Target, a pseudomurein-binding protein from Methanosphaera: MKIKKRIKAKLTKNEYRSIVDKVIQYNQRHGKLPTYITFEDEKIYKNEYMEAIEYANKFILENGRNPEKVVIYEKKHNH

Starting design, a 70-residue minibinder: SAIILIIILYILSIIAKILKKLLKNNPNDKILNKIEDSVFLMQAKVIEALIEPEEKEEEEKAKKKKKKSQ

The site was a mostly helical face of the target. Along one side ran Lys13, Arg17, Val20, Asp21, Ile24, Asn27 and Gln28, and along the other Lys46, Tyr49, Met50, Ile53, Glu54, Asn57, Ile60 and Leu61. Loops contributed Leu33 and the stretch Gly64, Arg65, Asn66. The surface thus mixed hydrophobic side chains with amides and charges of both signs.

Every structure and outcome here came from computer prediction, and none was measured in an experiment. Each step was built on the running best and compared with it. The first running best was the starting design, which had no reliable placement on the target.

## Step 1: Asp37, Gln43 and Glu52

The binder's Asp37 went to Glu and Gln43 to Tyr in its second helix, and Glu52 went to Trp in the following loop. Predicted affinity fell. The replacements lengthened an acid and added two aromatic rings, but neither version docked convincingly, so there were no trustworthy contacts to explain the fall. The starting design remained the running best.

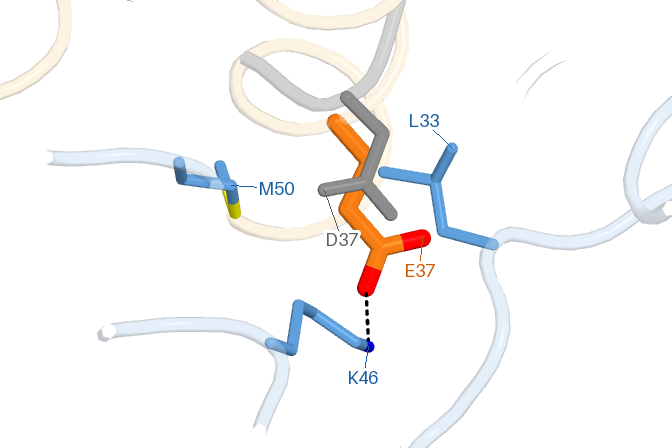
Asp37 to Glu near the target's Leu33, Lys46 and Met50, with the old side chain gray, the new one orange and target residues blue. Here and below, any dashes link polar atoms that lie close in one sampled model; some don't hold up in repeat predictions, and the text doesn't count them.

## Step 2: Glu48

Replacing the binder's Glu48 with Pro, in the second helix, lowered predicted affinity. Proline lacks the backbone NH that a helical hydrogen bond needs, so it may have disturbed the helix. With the placement still uncertain, that was only an inference, and the replacement was dropped.

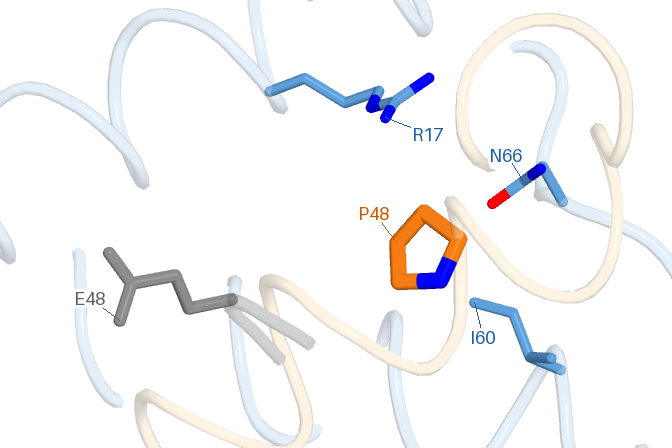
Glu48 to Pro, with the old binder laid onto the new pose and the target's Arg17, Ile60 and Asn66 drawn.

## Step 3: Asp37 and Phe40

With the binder's Asp37 changed to Phe and Phe40 to Leu, predicted affinity fell. The pair removed a charge and in effect moved an aromatic ring one turn along the second helix. No dependable binding mode emerged to show which replacement mattered, and neither was kept.

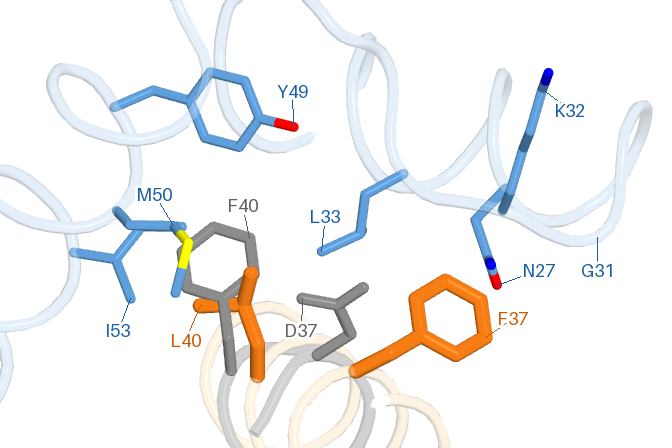
Phe40 to Leu and Asp37 to Phe, with target residues including Leu33, Tyr49, Met50 and Ile53.

## Step 4: Lys20 and Glu54

The binder's Lys20 went to Ser in the first helix and its Glu54 to Arg in the third, and predicted affinity declined. One replacement removed a positive charge and the other reversed a negative one. The binder still had no settled position, which left the decline unexplained, and the starting design stood.

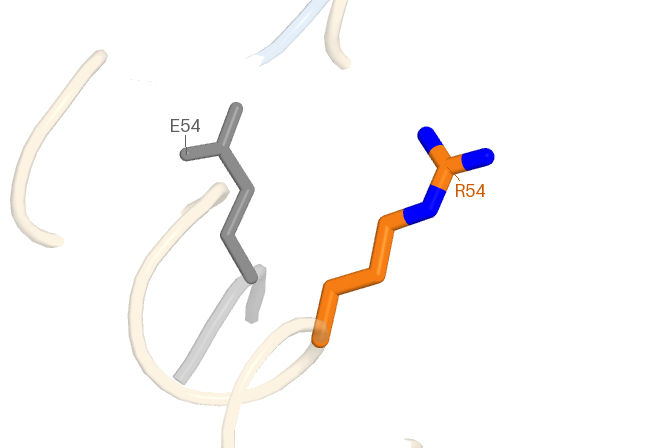
The binder's Glu54 to Arg, with the old binder laid onto the new pose and no target residue near enough to draw.

## Step 5: Ala44 and Glu54

Changing the binder's Ala44 to Met and its Glu54 to His left predicted affinity about the same. Methionine offered a longer hydrophobic side chain on the second helix, while histidine removed an acid from the third. The docking remained uncertain, and the pair was not carried forward.

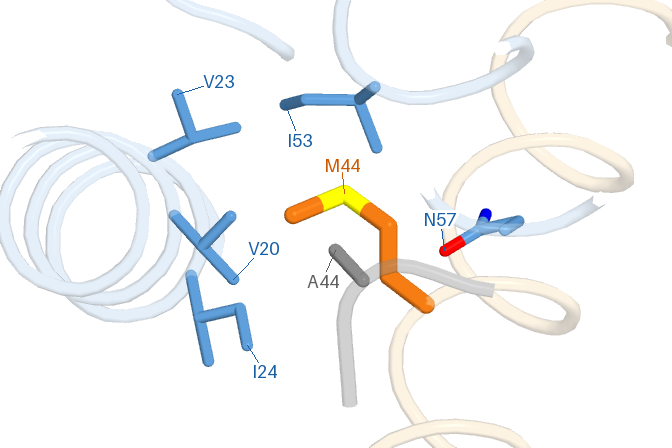
Ala44 to Met among the target's Val20, Val23, Ile24, Ile53 and Asn57.

## Step 6: Glu52 and Glu54

The binder's Glu52 became Ile and its Glu54 became Val, and predicted affinity held roughly steady. Trading these acids for branched hydrophobic residues, in the loop and at the start of the third helix, did not produce a credible complex. The running best was unchanged.

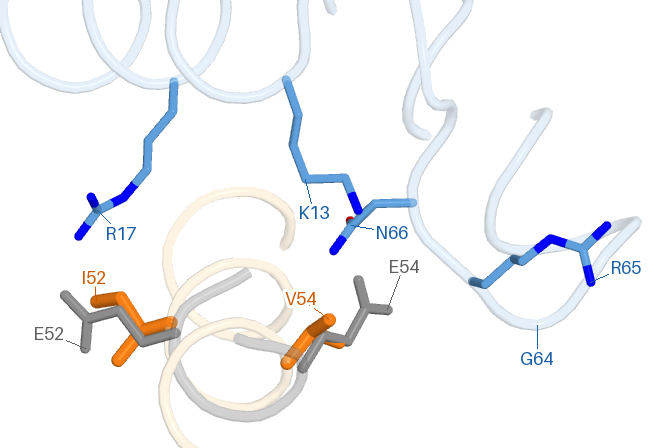
The binder's Glu54 to Val and Glu52 to Ile, near the target's Lys13, Arg17, Gly64, Arg65 and Asn66.

## Step 7: Glu48

The binder's Glu48 was replaced with Tyr, and predicted affinity rose sharply. For the first time the binder took a well-defined position. Tyr48, late in the second helix, lay against the target's Arg17, Val20, Asp21 and Ile24 and made a hydrogen bond to Arg17.

Tyrosine plausibly suited this mixed patch because its ring could cover valine, isoleucine and the aliphatic stem of arginine while its hydroxyl tolerated polar surroundings. Glutamate offered little hydrophobic surface and would have put an acid near the target's Asp21. Since nothing else changed, the gain belonged to this replacement, and the design became the running best.

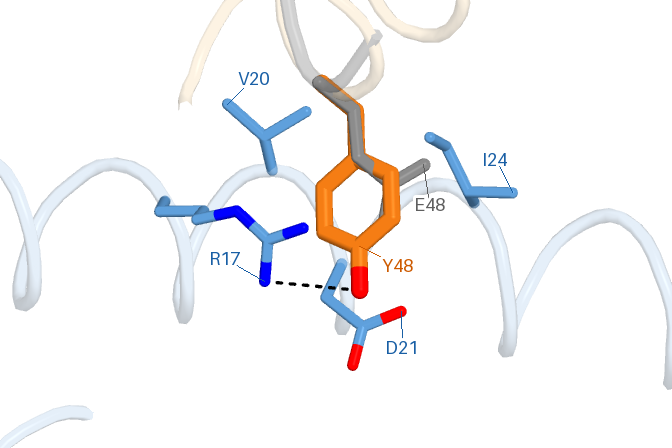
Glu48 to Tyr beside the target's Arg17, Val20, Asp21 and Ile24.

## Step 8: Tyr10, Asp37 and Lys45

The binder's Tyr10 went to Asn in the first helix, with Asp37 to Leu and Lys45 to Ile in the second. Predicted affinity fell steeply. Asn10 kept tyrosine's contact with the target's Leu61 and added a hydrogen bond to Asn57, while Ile45 touched the target's Ile24 as lysine had. Leu37 still met the target's Leu33 but could not make aspartate's salt bridge with Lys46.

The binder's Leu9 also came away from the target's Asn57, Ile60 and Leu61, although new contacts appeared elsewhere, including one from binder Ile7 to Leu61. The lost salt bridge and the altered first-helix packing were both possible causes. All three replacements were discarded.

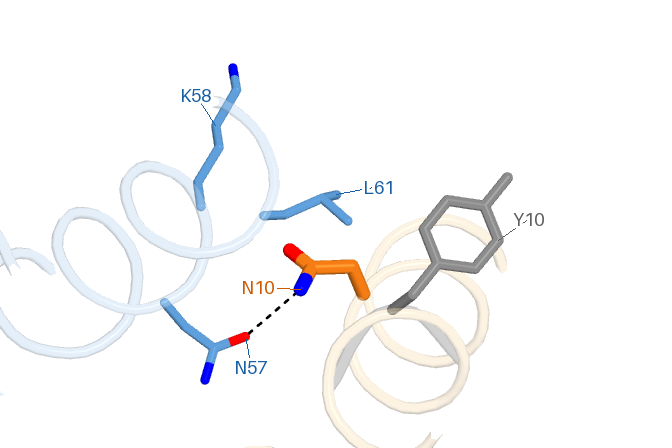
Tyr10 to Asn near the target's Asn57, Lys58 and Leu61.

## Step 9: Leu41

Replacing the binder's Leu41 with Tyr, in the second helix, made little difference to predicted affinity. Leucine had rested on the target's Ile24 and Asn27. Tyrosine kept both and reached Gln28, with which it formed a hydrogen bond. An exposed amide can bond equally well to water, which may be why the longer reach brought no clear benefit. The running best kept Leu41.

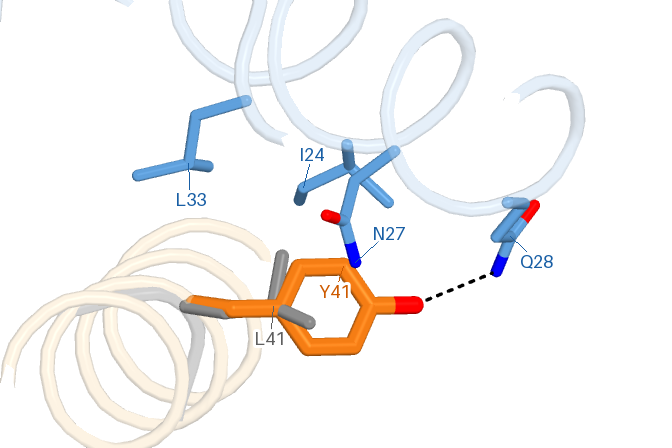
Leu41 to Tyr with the target's Ile24, Asn27, Gln28 and Leu33.

## Step 10: Phe40, Gln43 and Glu55

The binder's Phe40, Gln43 and Glu55 all went to Arg. Predicted affinity plunged, and the defined binding mode disappeared. Phe40 had sat against the target's Leu33, Tyr49, Met50 and Ile53, whereas Gln43 had only grazed Asn57 and Glu55, in the third helix, had no consistent partner.

Putting a charge into the hydrophobic site of Phe40 was the likeliest cause, since burying arginine strips it of water. The three replacements were not separated, however, and none was retained.

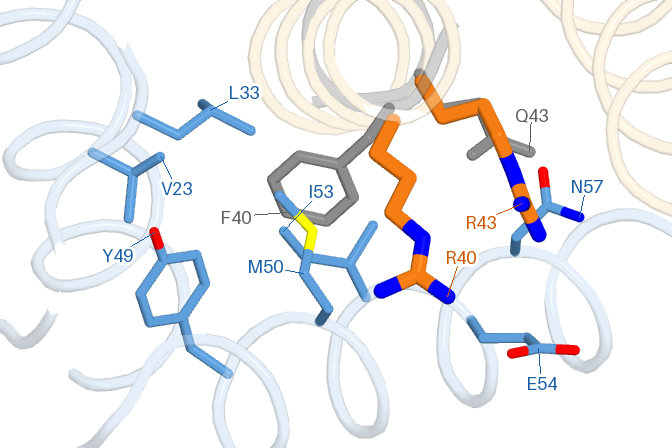
Phe40 to Arg and Gln43 to Arg, with target residues including Leu33, Tyr49, Met50, Ile53, Glu54 and Asn57.

## Step 11: Glu36

When the binder's Glu36, early in the second helix, became Tyr, predicted affinity rose. Glutamate had made no lasting contact with the target. Tyrosine lay on the target's Met50 and hydrogen-bonded to the target's Glu54, so a residue that could have repelled that acid had given way to one that could donate to it.

The far end of the interface also adjusted. The binder's Glu55 gained a salt bridge with target Arg17, and binder Ile51 and Glu54 engaged target Asn66. Meanwhile, binder Ala44 left target Ile24, and backbone hydrogen bonds from binder Leu50 and Ile51 were lost. This design became the running best.

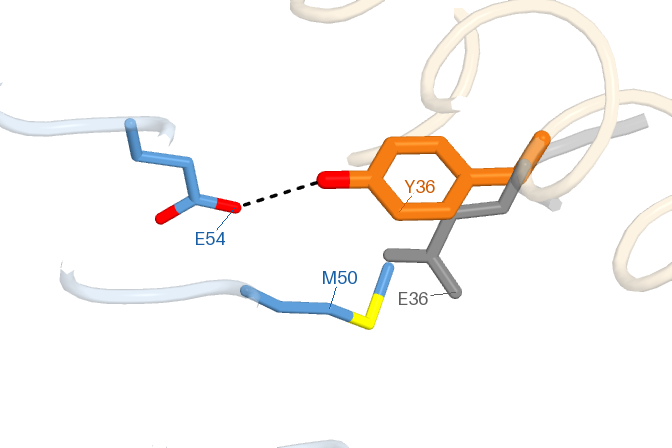
Glu36 to Tyr beside the target's Met50 and Glu54.

## Step 12: Glu52

Predicted affinity was next tested with the binder's loop residue Glu52 changed to Phe, and it fell. Glutamate had only brushed the target's Arg17, while phenylalanine packed against it, so the contacts alone did not account for the loss. Perhaps a large hydrophobic ring fitted poorly in this loop beside a charged surface. Glu52 stayed.

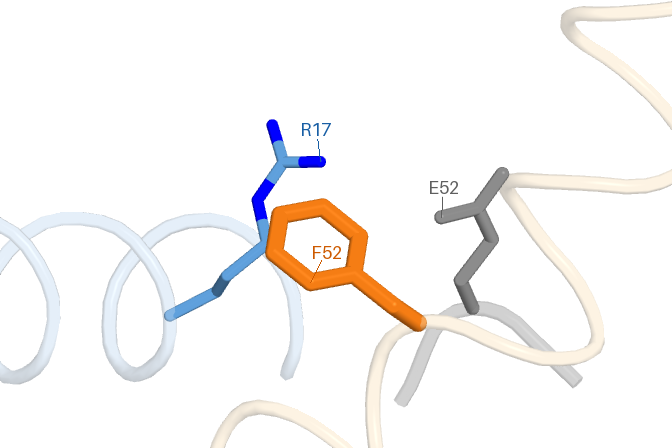
Glu52 to Phe next to the target's Arg17.

## Step 13: Tyr10, Ser13 and Ile47

The binder's Tyr10 went to Lys, Ser13 to Asn and Ile47 to Leu, with predicted affinity essentially unchanged. On the first helix, position 10 loosened its contact with the target's Leu61 as position 13 moved onto it. On the second, Ile47 had met the target's Tyr16, Asn57 and Ile60, whereas Leu47 met Ile53 and Ala56.

The binder's Ile6, Leu9 and Ile51 lost contacts, while its Ala44 packing and the backbone bonds of Leu50 and Ile51 returned. Gains and losses may have balanced, and Tyr10 appeared dispensable in this combination. The running best stood.

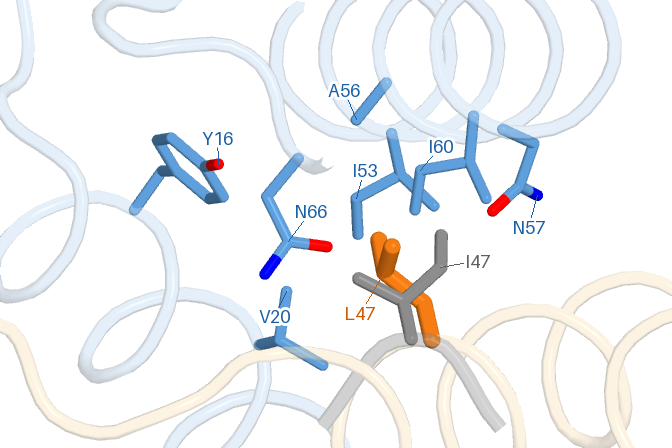
Ile47 to Leu among target residues including Tyr16, Ile53, Ala56, Asn57 and Ile60.

## Step 14: Gln70

Changing the binder's last residue, Gln70, to His had no appreciable effect on predicted affinity. Neither side chain made steady contact with the target, as might be expected of a tail outside the interface. The replacement was not kept.

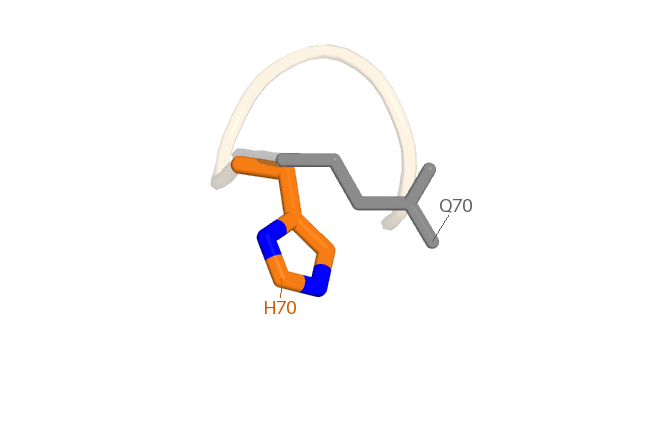
Gln70 to His, with no target residue near enough to draw.

## Step 15: Phe40

The binder's Phe40 was replaced with Tyr, and predicted affinity stayed level. The ring remained on the target's Met50 and Ile53 but gave up Leu33 and Tyr49. Nearby, binder Leu41 picked up target Leu33, and binder Ile47 shifted from target Ile60 to Ile53. The site seemed to accept either aromatic ring, with no net benefit from the hydroxyl. Phe40 remained in the running best.

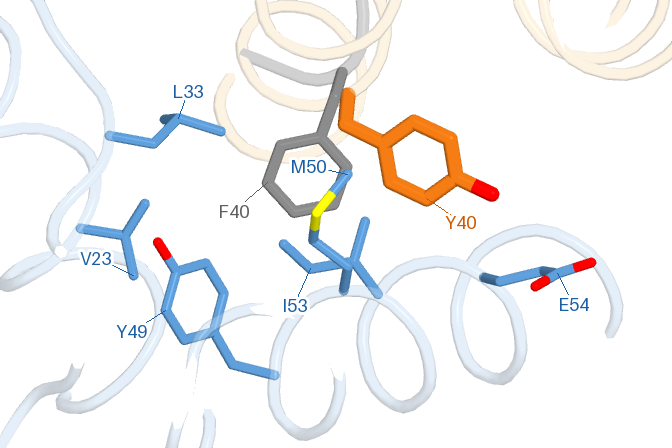
Phe40 to Tyr, with target residues including Leu33, Tyr49, Met50 and Ile53.

## Step 16: Leu41 and Gln43

The binder's Leu41 went to Tyr and Gln43 to Arg, and predicted affinity climbed. Tyr41 again added packing and a hydrogen bond at the target's Gln28. Where glutamine had hardly reached the target's Asn57, Arg43 hydrogen-bonded to it and formed a salt bridge with the target's Glu54, which lost its pairing with binder Lys20. Binder Ala44 returned to target Ile24, and binder Lys34 and Ile47 gained hydrogen bonds to target Gly31 and Asn66, respectively.

Tyr41 alone had been neutral in step 9, which pointed to Arg43 and its long, positively charged side chain. That comparison predated Tyr36, though, and Arg43 was never tried alone. Both replacements entered the running best.

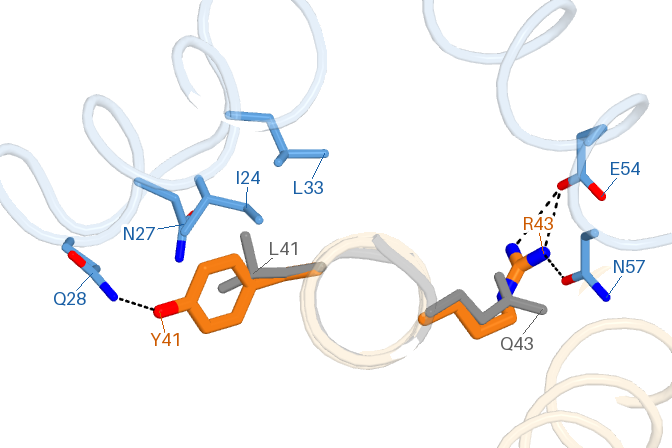
Leu41 to Tyr and Gln43 to Arg, with the target's Ile24, Asn27, Gln28, Leu33, Glu54 and Asn57.

## Step 17: Ile6 and Phe40

With the binder's Ile6 changed to Phe and Phe40 to Leu, predicted affinity dropped a long way. In the first helix, Phe6 extended isoleucine's contact with the target's Gly64 to Ile60 and Leu61. Leu40 kept the target's Leu33, Met50 and Ile53 but lost Tyr49. Hydrogen bonds from binder Ser13 and Ile47 disappeared, while others formed at Tyr48 and Leu50.

Losing Tyr49 was an insufficient explanation, because Tyr40 had lost it harmlessly. Leucine may have filled the site less well than a ring, or the bulkier Phe6 may have displaced the first helix. Neither replacement was kept.

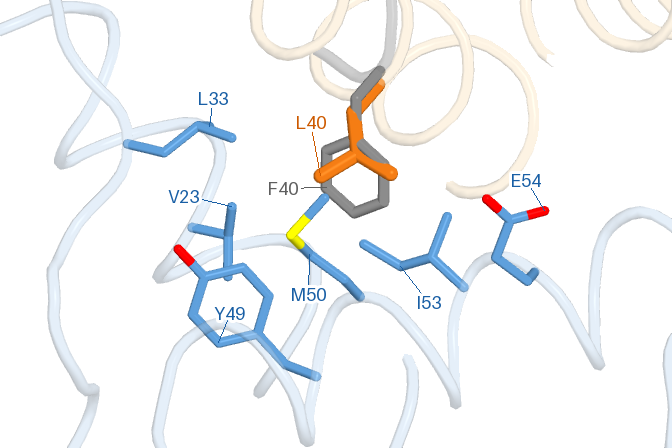
Phe40 to Leu, with target residues including Leu33, Tyr49, Met50 and Ile53.

## Step 18: Ile6, Ser38 and Glu52

The binder's Ile6 went to Leu, Ser38 to Lys and Glu52 to Thr, and predicted affinity rose. Leu6 left the target's Gly64 and only skimmed Ile60 and Leu61. Position 38, in the second helix, had no regular partner before or after. Thr52 lightly touched the target's Gly64 and Arg65 in place of Arg17.

These faint contacts explained little, and any benefit may have been indirect. Backbone hydrogen bonds formed from binder Tyr48 to target Arg17 and from binder Leu50 to target Asn66, and binder Glu55 settled against target Lys13. Binder Tyr10 lost its packing, and Lys34 and Tyr41 lost hydrogen bonds. All three replacements were carried forward, with no way to divide the credit.

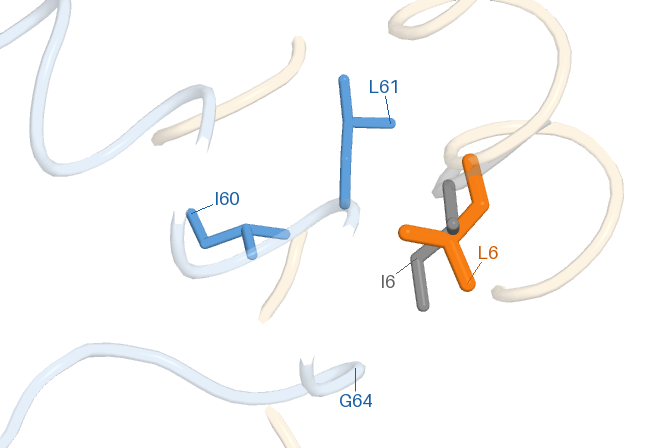
Ile6 to Leu near the target's Ile60, Leu61 and Gly64.

## The resulting design

The design from step 18 was the best overall: SAIILLIILYILSIIAKILKKLLKNNPNDKILNKIYDKVFYMRAKVIYALITPEEKEEEEKAKKKKKKSQ

It carried Leu6, Tyr36, Lys38, Tyr41, Arg43, Tyr48 and Thr52. Its predicted affinity was far above that of the start, and its modelled interface was well defined.

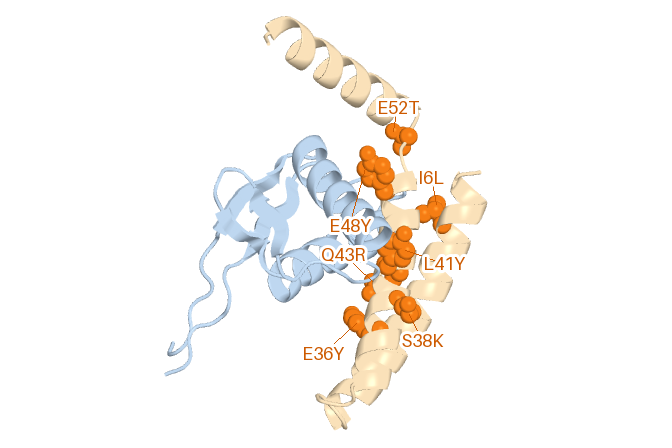
The whole final complex, with the target pale blue, the binder pale orange and side chains that differ from the start as orange spheres.

## What the target wants from a binder

The predictions favored an interface carried by aromatic residues along the binder's second helix. The firmest evidence was for Tyr48, over the target's Arg17, Val20, Asp21 and Ile24, and for Tyr36, on the target's Met50 and Glu54. Between them, position 40 accepted Phe or Tyr against the target's Met50 and Ile53. Binder position 41 took Leu or Tyr, and it joined Ala44 and Lys45 around the target's Ile24, while binder Leu9 and Ile47 covered the target's Asn57 and Ile60.

Around this core, the favored design matched charges, although these pairs were not tested singly. Binder Asp37 faced target Lys46, binder Arg43 faced target Glu54, and binder Glu55 and Glu59 faced target Lys13 and Arg17, respectively. Hydrogen bonds tied binder Ser13 to target Asn57, and binder Leu50 and Glu55 to target Asn66.

The predictions argued against Pro at binder position 48 and Phe at 52. Less certainly, because other replacements came with them, they disfavored Arg or Leu at 40, Phe at 6 and the loss of Asp37. Extra contacts alone did not reliably raise predicted affinity, and the clearest gains came where a ring covered hydrophobic target surface with a polar partner close by.